Q: The target is a CBS domain-containing protein from Gammaproteobacteria, possibly just one domain of it: MITNPQTAADIMTSDVISVRPTTTIAQARALMNTHSIRHLPVVDEGDRFVGVVTQKAMLAEILRITDQFGIQGVASQTEQRPVSEILGKDVETIQPQLSLVEAGKFFLECKHGSLPVLEDGRLVGILTSADFVKLSVALLERA

The starting binder is a nanobody (VHH), numbered sequentially along its chain: EVQLVESGGGLVQAGGSLRLSCVASGISRRMDLAAWYRQPPGNERDWVATILNRAIFYADSVKGRFTVSRDNAKNTLYLQMNSLEPEDTATYYCWDVSRGIWGQGTLVTVSS

Folding the sequences together gives this model.
């Protein structure tokens, strides 16, 4: 029981929705819509982290498909193309023990809205700037 | 559509215990930010406790006597209330903060 959260592990989402590199763009888009998320971690068979699919990258690819195949071709192309084609591999990640101060500074300085949390290369959670907003609400309710 | 239903309230003697439940229906994911509030008769709602994933925060007036726990398999948030005092008499509400949804409340009456 944690009454004074200090690390990423204390407030991160540990039940992370993730996909495989072979997951189609259509499937990933549906997951993002259903769960109202904008970043999908991609893991292999052993839950090893391999990258992130962002909503921005997905929309950019859909625009490219539209330019190449027309709008009527978008459904068929997105149903066949895997997320590995639009995977962000150069993604900053953190350990569960990283302090919330350091994580907060990262979000203030960096352009990304999420930090995959890894333990020995395995995805164990995700920390987002929204988690800091939620923490602020919880702390303010105590006042 | 998400609905919250509190239960477990009732009449109890001072010094006694009660366990309140808040069952969430219609959700595919757990309540990651949730709270217990209480409204004493004739007064405003007071904050009791908040849970944010693994972190739990308590009001000073209940710290050490009340315990929040969660059963994600049942989508249920619990409030174990021990060493109850007449001042704990109130309608207790569950609040899914992230979704902005309140339960209907369960009445706890502590007799002296």
């Amino acid at each position: 029981m944690i009454t004074n959260p200090q690390t990423a592990a204390d407030i991160m989402t540990s039940d992370v929705i993730s996909v495989r590199p072979t997951t189609t763009i259509a499937q990933a888009r549906a997951l993002m819509n259903t769960h109202s998320i904008r970043h999908l971690p991609v893991v292999d068979e052993g839950d090893r982290f391999v990258g992130v699919v962002t909503q921005k990258a997905m929309l950019a690819e859909i625009l490219r498909i539209t330019d190449q195949f027309g709008i009527q071709g978008v459904a068929s192309q997105t149903e066949q193309r895997p997320v590995s084609e639009i995977l962000g591999k150069d993604v900053e990640t953190i350990q569960p023990q990283l302090s919330l101060v350091e994580a907060g500074k990262f979000f203030l300085e960096c352009k990304h809205g999420s930090l995959p949390v890894l333990e020995d290369g395995r995805l164990v959670g995700i920390l987002t700037s929204a988690d800091f907003v939620k923490l602020s609400v919880a702390l303010l309710e105590r006042a | 559509e998400v609905q919250l239903v509190e239960s477990g309230g009732g009449l109890v003697q001072a010094g006694g215990s009660l366990r309140l439940s808040c069952v969430a229906s219609g959700i595919s994911r757990r309540m990651d930010l949730a709270a217990w509030y209480r409204q004493p008769p004739g007064n405003e709602r007071d904050w009791v406790a908040t849970i944010l994933n693994r972190a739990i925060f308590y009001a000073d007036s209940v710290k050490g006597r009340f315990t929040v726990s969660r059963d994600n398999a049942k989508n249920t948030l619990y409030l174990q209330m021990n060493s109850l005092e007449p001042e704990d008499t109130a309608t207790y509400y569950c609040w899914d903060v992230s979704r902005g949804i309140w339960g209907q409340g369960t009445l706890v009456t502590v007799s002296s």

A: All structures and binding changes here are computed predictions, not laboratory measurements.

Q: I need a binder at least as good as the starting design. Does the N53P variant clear that bar?

A: No, it is predicted to fall short. The binder's Asn53, in CDR2, hydrogen-bonds to the backbone of target Ile11 and Met12 and packs against Ile11. With proline, no reliable binding arrangement emerges. Proline cannot donate hydrogen bonds and restricts the backbone, either of which could unsettle this loop.

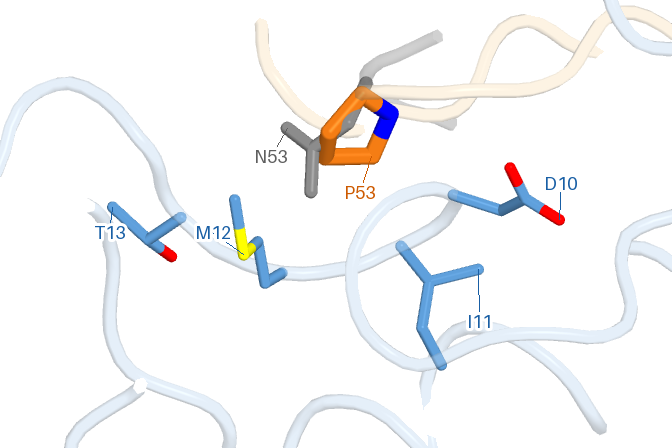
N53P laid onto the starting design's pose near target Asp10, Ile11, Met12 and Thr13, with the old side chain gray, the new one orange and target residues blue. Here and below, any dashes link polar atoms that lie close in one sampled model; the text goes by what most predictions agree on, which may be fewer bonds.

Q: Does the D32N variant bind better or worse than the parent, the best design so far?

A: Worse; predicted binding drops. Asp32 in CDR1 forms a salt bridge with target Lys134, and the variant has no dependable pose. Asparagine keeps the size but removes the charge, so that attraction probably matters in this parent.

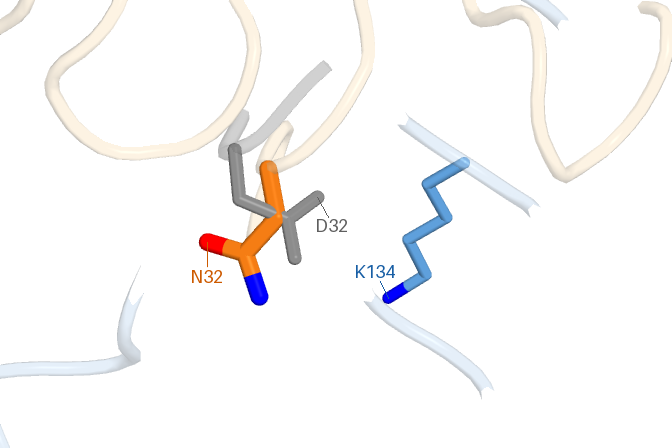
D32N beside target Lys134.

Q: Is binding impaired by F57E/V97L?

A: Yes, it is predicted to be impaired. Phe57 in CDR2 rests against target Pro5, Ala138, Leu139 and Arg142, while Val97 in CDR3 only grazes target Val137 and Glu141. The variant's placement is uncertain. Putting a charge on a largely nonpolar patch is the likelier problem, though the two substitutions are not tested separately.

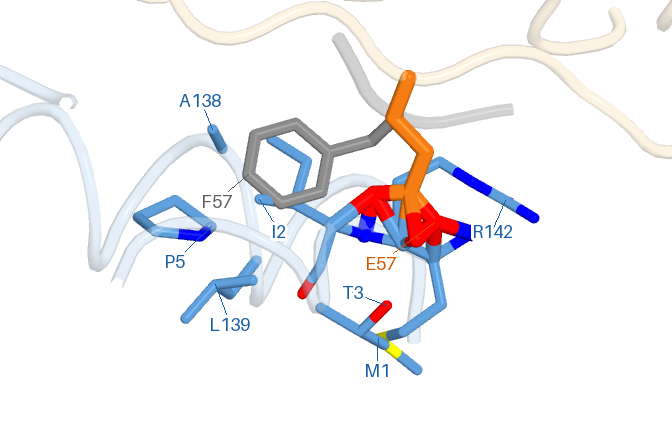
F57E among target Pro5, Ala138, Leu139 and Arg142.

Q: Is R54L/I56Y worth synthesizing if my goal is tighter binding?

A: No, it is expected to bind worse. Both positions are in CDR2 and meet the start of the target chain: Arg54 lies against Ile2, while Ile56 touches Met1 and pairs its backbone with Ile2. The variant finds no convincing pose. Tyrosine may crowd that pairing, or leucine may suit the nearby polar groups poorly.

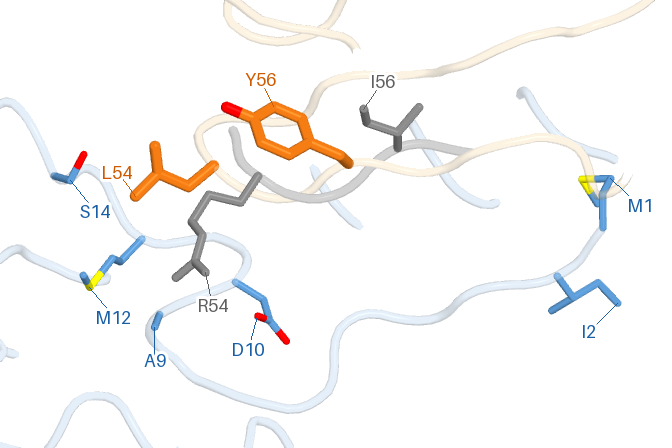
R54L/I56Y near target Met1, Ile2, Asp10 and Ser14.

Q: Does L52I/S98L confer improved recognition of the target?

A: No, predicted recognition worsens. Leu52 in CDR2 nestles among target Ile11, Lys134 and Leu135, whereas Ser98 in CDR3 just brushes Lys134. The variant cannot be placed with confidence. Isoleucine branches closer to the backbone than leucine and may fit badly, but Leu98 could also contribute.

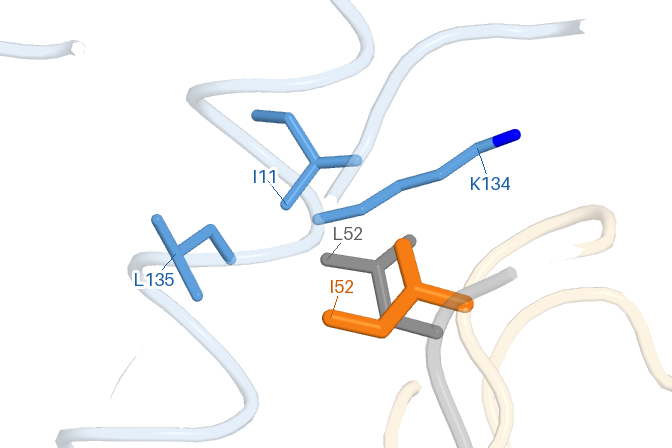
L52I among target Ile11, Lys134 and Leu135.

Q: I need something at least as good as the parent. Does N53Y/W95K qualify?

A: Yes, it is predicted to roughly match it. Tyr53 gives up asparagine's hydrogen bonds to the target backbone, but packs along target Ile11, Met12 and Thr13 and hydrogen-bonds to Thr13 and Asp131. In CDR3, Trp95 only skims target Glu141, and Lys95 makes no lasting contact. The binder's Arg54 and Tyr58 also lose their hold on target Ile2 and Met1. Gains and losses may cancel, and the starting design remains the parent.

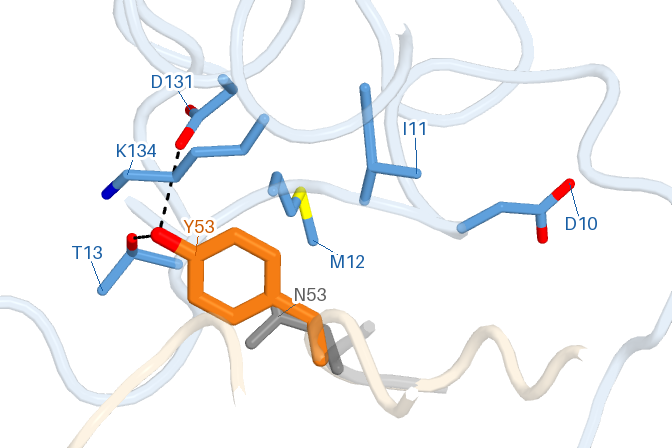
N53Y near target Ile11, Met12, Thr13 and Asp131.

Q: I'm deciding whether to order L33F/R54N. Does it bind better or worse than the parent?

A: Far better in the prediction, and it becomes the new parent. Phe33 in CDR1 covers the same target residues as leucine, Lys134 and Val137, with a broader surface. Where Arg54 simply leans on target Ile2, Asn54 pairs its backbone with Ile2, hydrogen-bonds to Ser14 and the backbone of Ala9 and Met12, and packs against Asp10. A short polar side chain seems well suited to this stretch of available bonding partners.

Elsewhere, binder Arg30 gains a hydrogen bond to the backbone of target Asp15, and Asn53 packs against Met12. Binder Asp32 loses its salt bridge, and Thr50 its contacts with target Ala138 and Glu141. The new network is a plausible reason for the gain, but neither substitution can be credited alone.

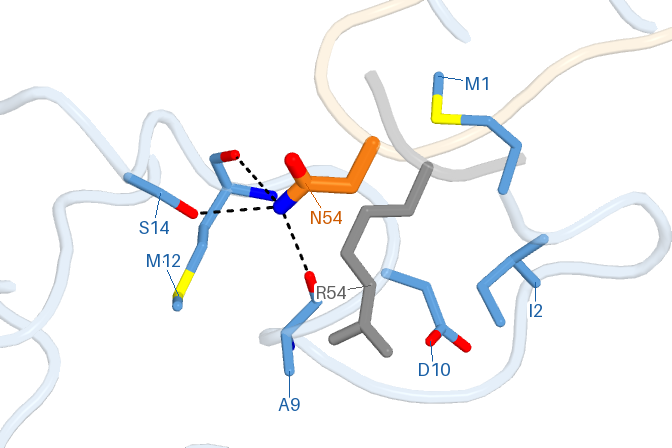
R54N near target Ile2, Ala9, Asp10, Met12 and Ser14.

Q: Is binding impaired by N53H?

A: No, predicted binding is preserved, and the parent stays. Like Asn53 in this parent, histidine packs against target Ile11 and Met12 and hydrogen-bonds to Asp131. It adds contact with Thr13 but loses the bond to the Ile11 backbone. Next door, binder Asn54 trades its bond to target Met12 for a backbone pairing with Asp10. The exchange appears even.

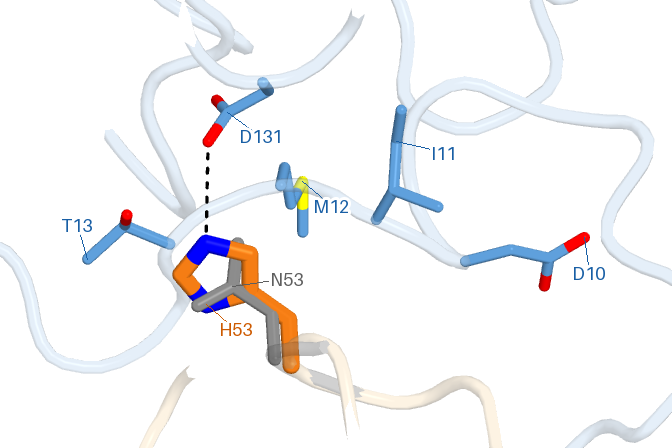
N53H near target Ile11, Met12, Thr13 and Asp131.

Q: Is A55S/F57Y worth making for tighter binding?

A: No, it is expected to bind far worse. Ala55 in CDR2 sits against target Pro5 and pairs its backbone with Asp10, while Phe57 contacts Pro5, Leu135, Ala138, Leu139 and Arg142. No trustworthy pose remains. Each substitution adds a hydroxyl to a mostly nonpolar contact, where it may lack room or a partner; either could be responsible.

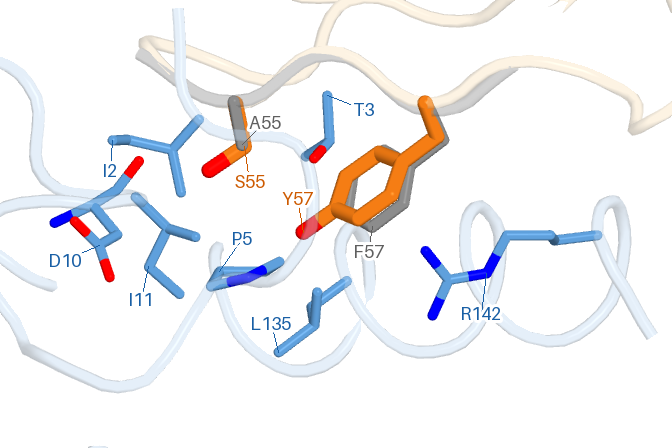
A55S/F57Y laid onto the parent's pose near target Pro5, Asp10, Leu135 and Arg142.

Q: Does L52I/N54V improve recognition?

A: No, predicted recognition worsens sharply, with no settled pose. Leu52 packs against target Lys134 and Leu135, and Asn54 bonds with Ile2, Ala9, Met12 and Ser14. Valine has no side-chain group for hydrogen bonding, which could undo much of that network. Isoleucine at 52 also appears in an earlier losing variant, so both are suspects.

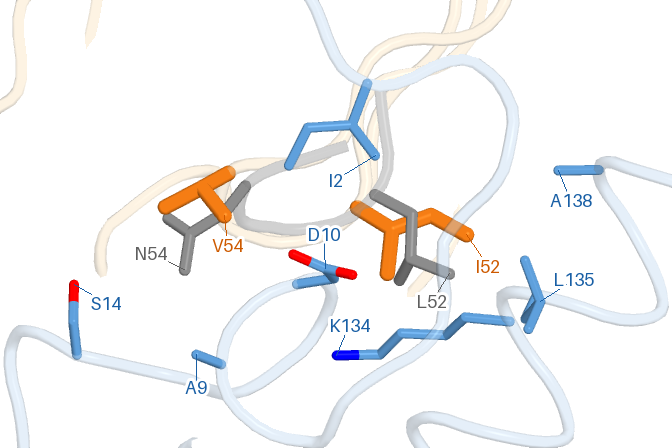
L52I/N54V near target Ala9, Asp10, Ser14, Lys134 and Leu135.

Q: I need to match or beat the parent. Does F33W clear that bar?

A: No, it is predicted to fall far short. Phe33 lies against Lys134 and Val137 on a target helix, and the tryptophan variant has no reliable pose. Since leucine and phenylalanine both fit, the double ring is probably too bulky.

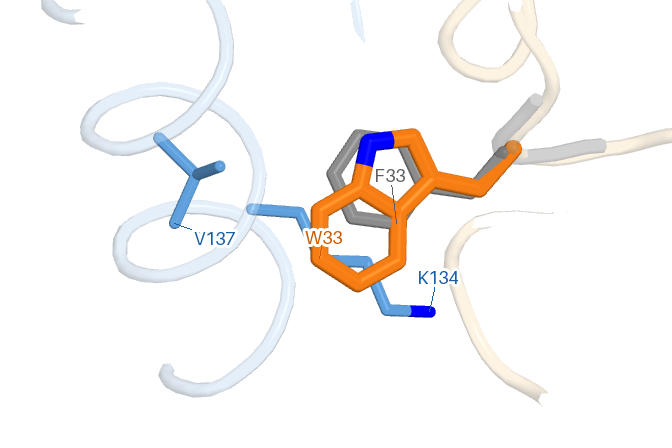
F33W beside target Lys134 and Val137.

Q: Would R29K/I56V bind better or worse than the parent?

A: Better; predicted binding improves, and both substitutions are carried forward. Neither arginine nor lysine at CDR1 position 29 touches the target consistently. Val56 keeps isoleucine's contact with target Met1 and its backbone pairing with Ile2, while binder Arg30 loses its hydrogen bond to target Asp15. These contacts do not explain the gain.

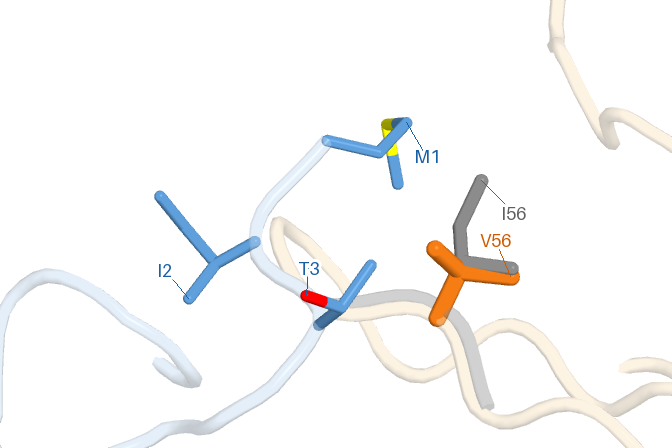
I56V beside target Met1, Ile2 and Thr3.

Q: Is binding impaired by L52V/N53D?

A: Yes, severely, according to the prediction. In the parent, Leu52 packs against target Ile11, Lys134 and Leu135, and Asn53 contacts Ile11 and Met12, hydrogen-bonding to the Ile11 backbone. The variant has no clear placement. Valine may not reach far enough, while aspartate loses the amide donor and brings negative charge near target Asp131. Their effects cannot be separated.

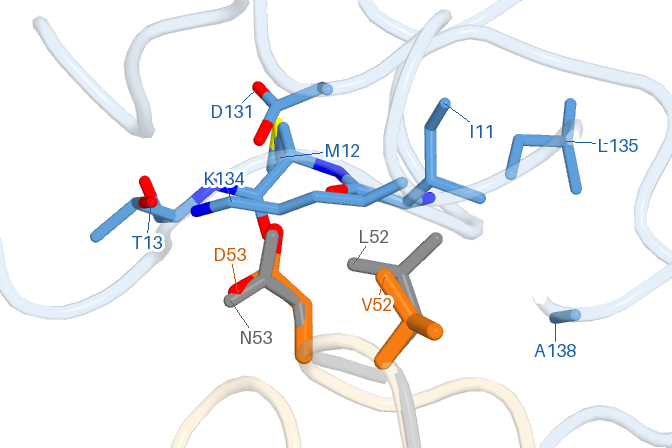
L52V/N53D laid onto the parent's pose near target Ile11, Met12, Asp131, Lys134 and Leu135.

Q: Is V56T worth synthesizing if I want tighter binding?

A: No, it is expected to bind worse. Threonine keeps both the contact with target Met1 and the backbone pairing with Ile2, so no lost contact accounts for the drop. It replaces a methyl with a hydroxyl, suggesting that a nonpolar side chain is preferred against methionine.

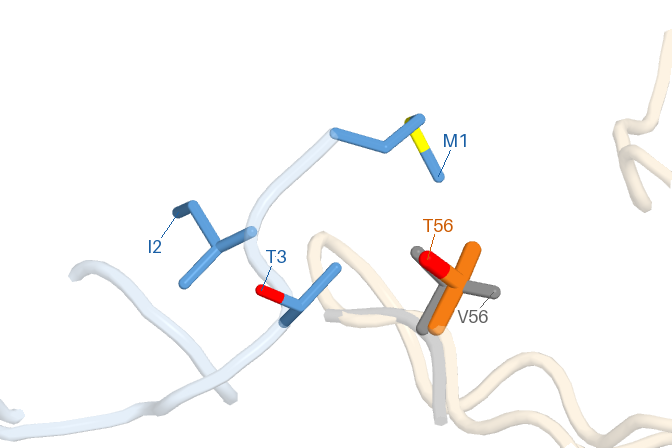
V56T beside target Met1, Ile2 and Thr3.

Q: Does V97Y confer improved recognition of the target?

A: Yes, predicted recognition improves, and this variant becomes the parent. Val97 hardly reaches target Val137, whereas Tyr97 packs against it and hydrogen-bonds to Glu141. A long ring with a polar tip seems to suit this pairing of nonpolar and acidic residues on the helix.

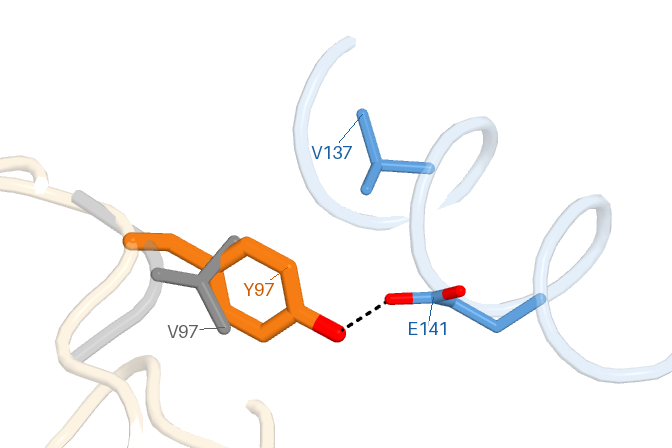
V97Y beside target Val137 and Glu141.

Q: I need a binder no weaker than the parent. Does N53H/A55N meet that standard?

A: No, it is predicted to fall well below it. His53 again adds target Thr13, keeps the Asp131 bond and loses the Ile11 backbone bond. Asn55 packs against target Asp10 and bonds to its backbone, but gives up alanine's Pro5 contact and backbone-to-backbone pairing. Binder Asn54 loses its bonds to target Ile2 and Met12, and Ile51 leaves target Met1. Because N53H alone is neutral in an earlier parent, the larger residue at 55 is the likelier cause.

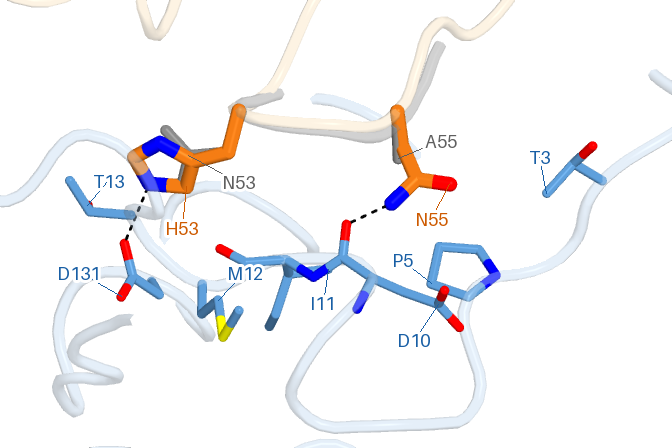
N53H/A55N near target Pro5, Asp10, Ile11, Thr13 and Asp131.

Q: Which design is best overall?

A: The one carrying R29K/L33F/R54N/I56V/V97Y. It has a confidently modelled interface and is predicted to bind far better than the start.

Its sequence is: EVQLVESGGGLVQAGGSLRLSCVASGISKRMDFAAWYRQPPGNERDWVATILNNAVFYADSVKGRFTVSRDNAKNTLYLQMNSLEPEDTATYYCWDYSRGIWGQGTLVTVSS

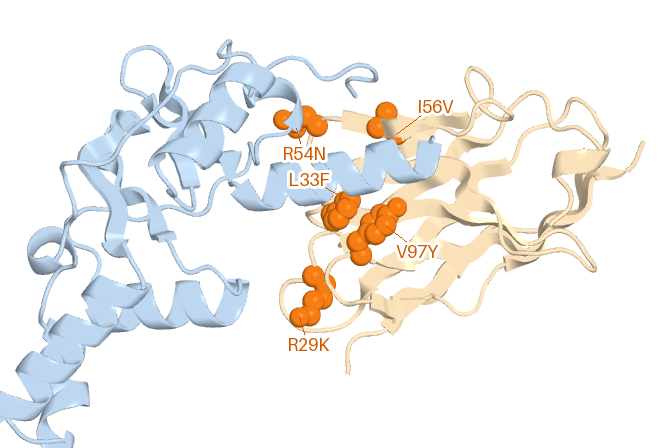
The whole final complex, with the target pale blue, the binder pale orange and side chains that differ from the start as orange spheres.

Q: What does this target want from a binder?

A: The predictions favor a CDR2 that follows the target's N-terminal stretch closely. Asn54 bonds with target Ile2, Ala9, Met12 and Ser14, while small, nonpolar Ala55 and Val56 pair their backbones with Asp10 and Ile2. Position 53 accommodates neutral hydrogen-bonding side chains: asparagine, histidine or, in one paired variant, tyrosine.

Against the target helix running from Asp131 to Arg142, they favor nonpolar packing from the binder's Phe33, Leu52 and Phe57, supported by framework Trp47. Binder Tyr37 and Tyr97 supply hydrogen bonds to target Glu141, and Arg30 forms a salt bridge with target Asp15 in the final model.

The clearest things to avoid are tryptophan at 33, proline at 53 and threonine at 56, along with removing the charge at 32 while its salt bridge is in place. With less certainty, because they come in pairs, the predictions also disfavor isoleucine or valine at 52, aspartate at 53, aliphatic residues at 54, larger polar residues at 55, tyrosine at 56, and charge or a hydroxyl at 57.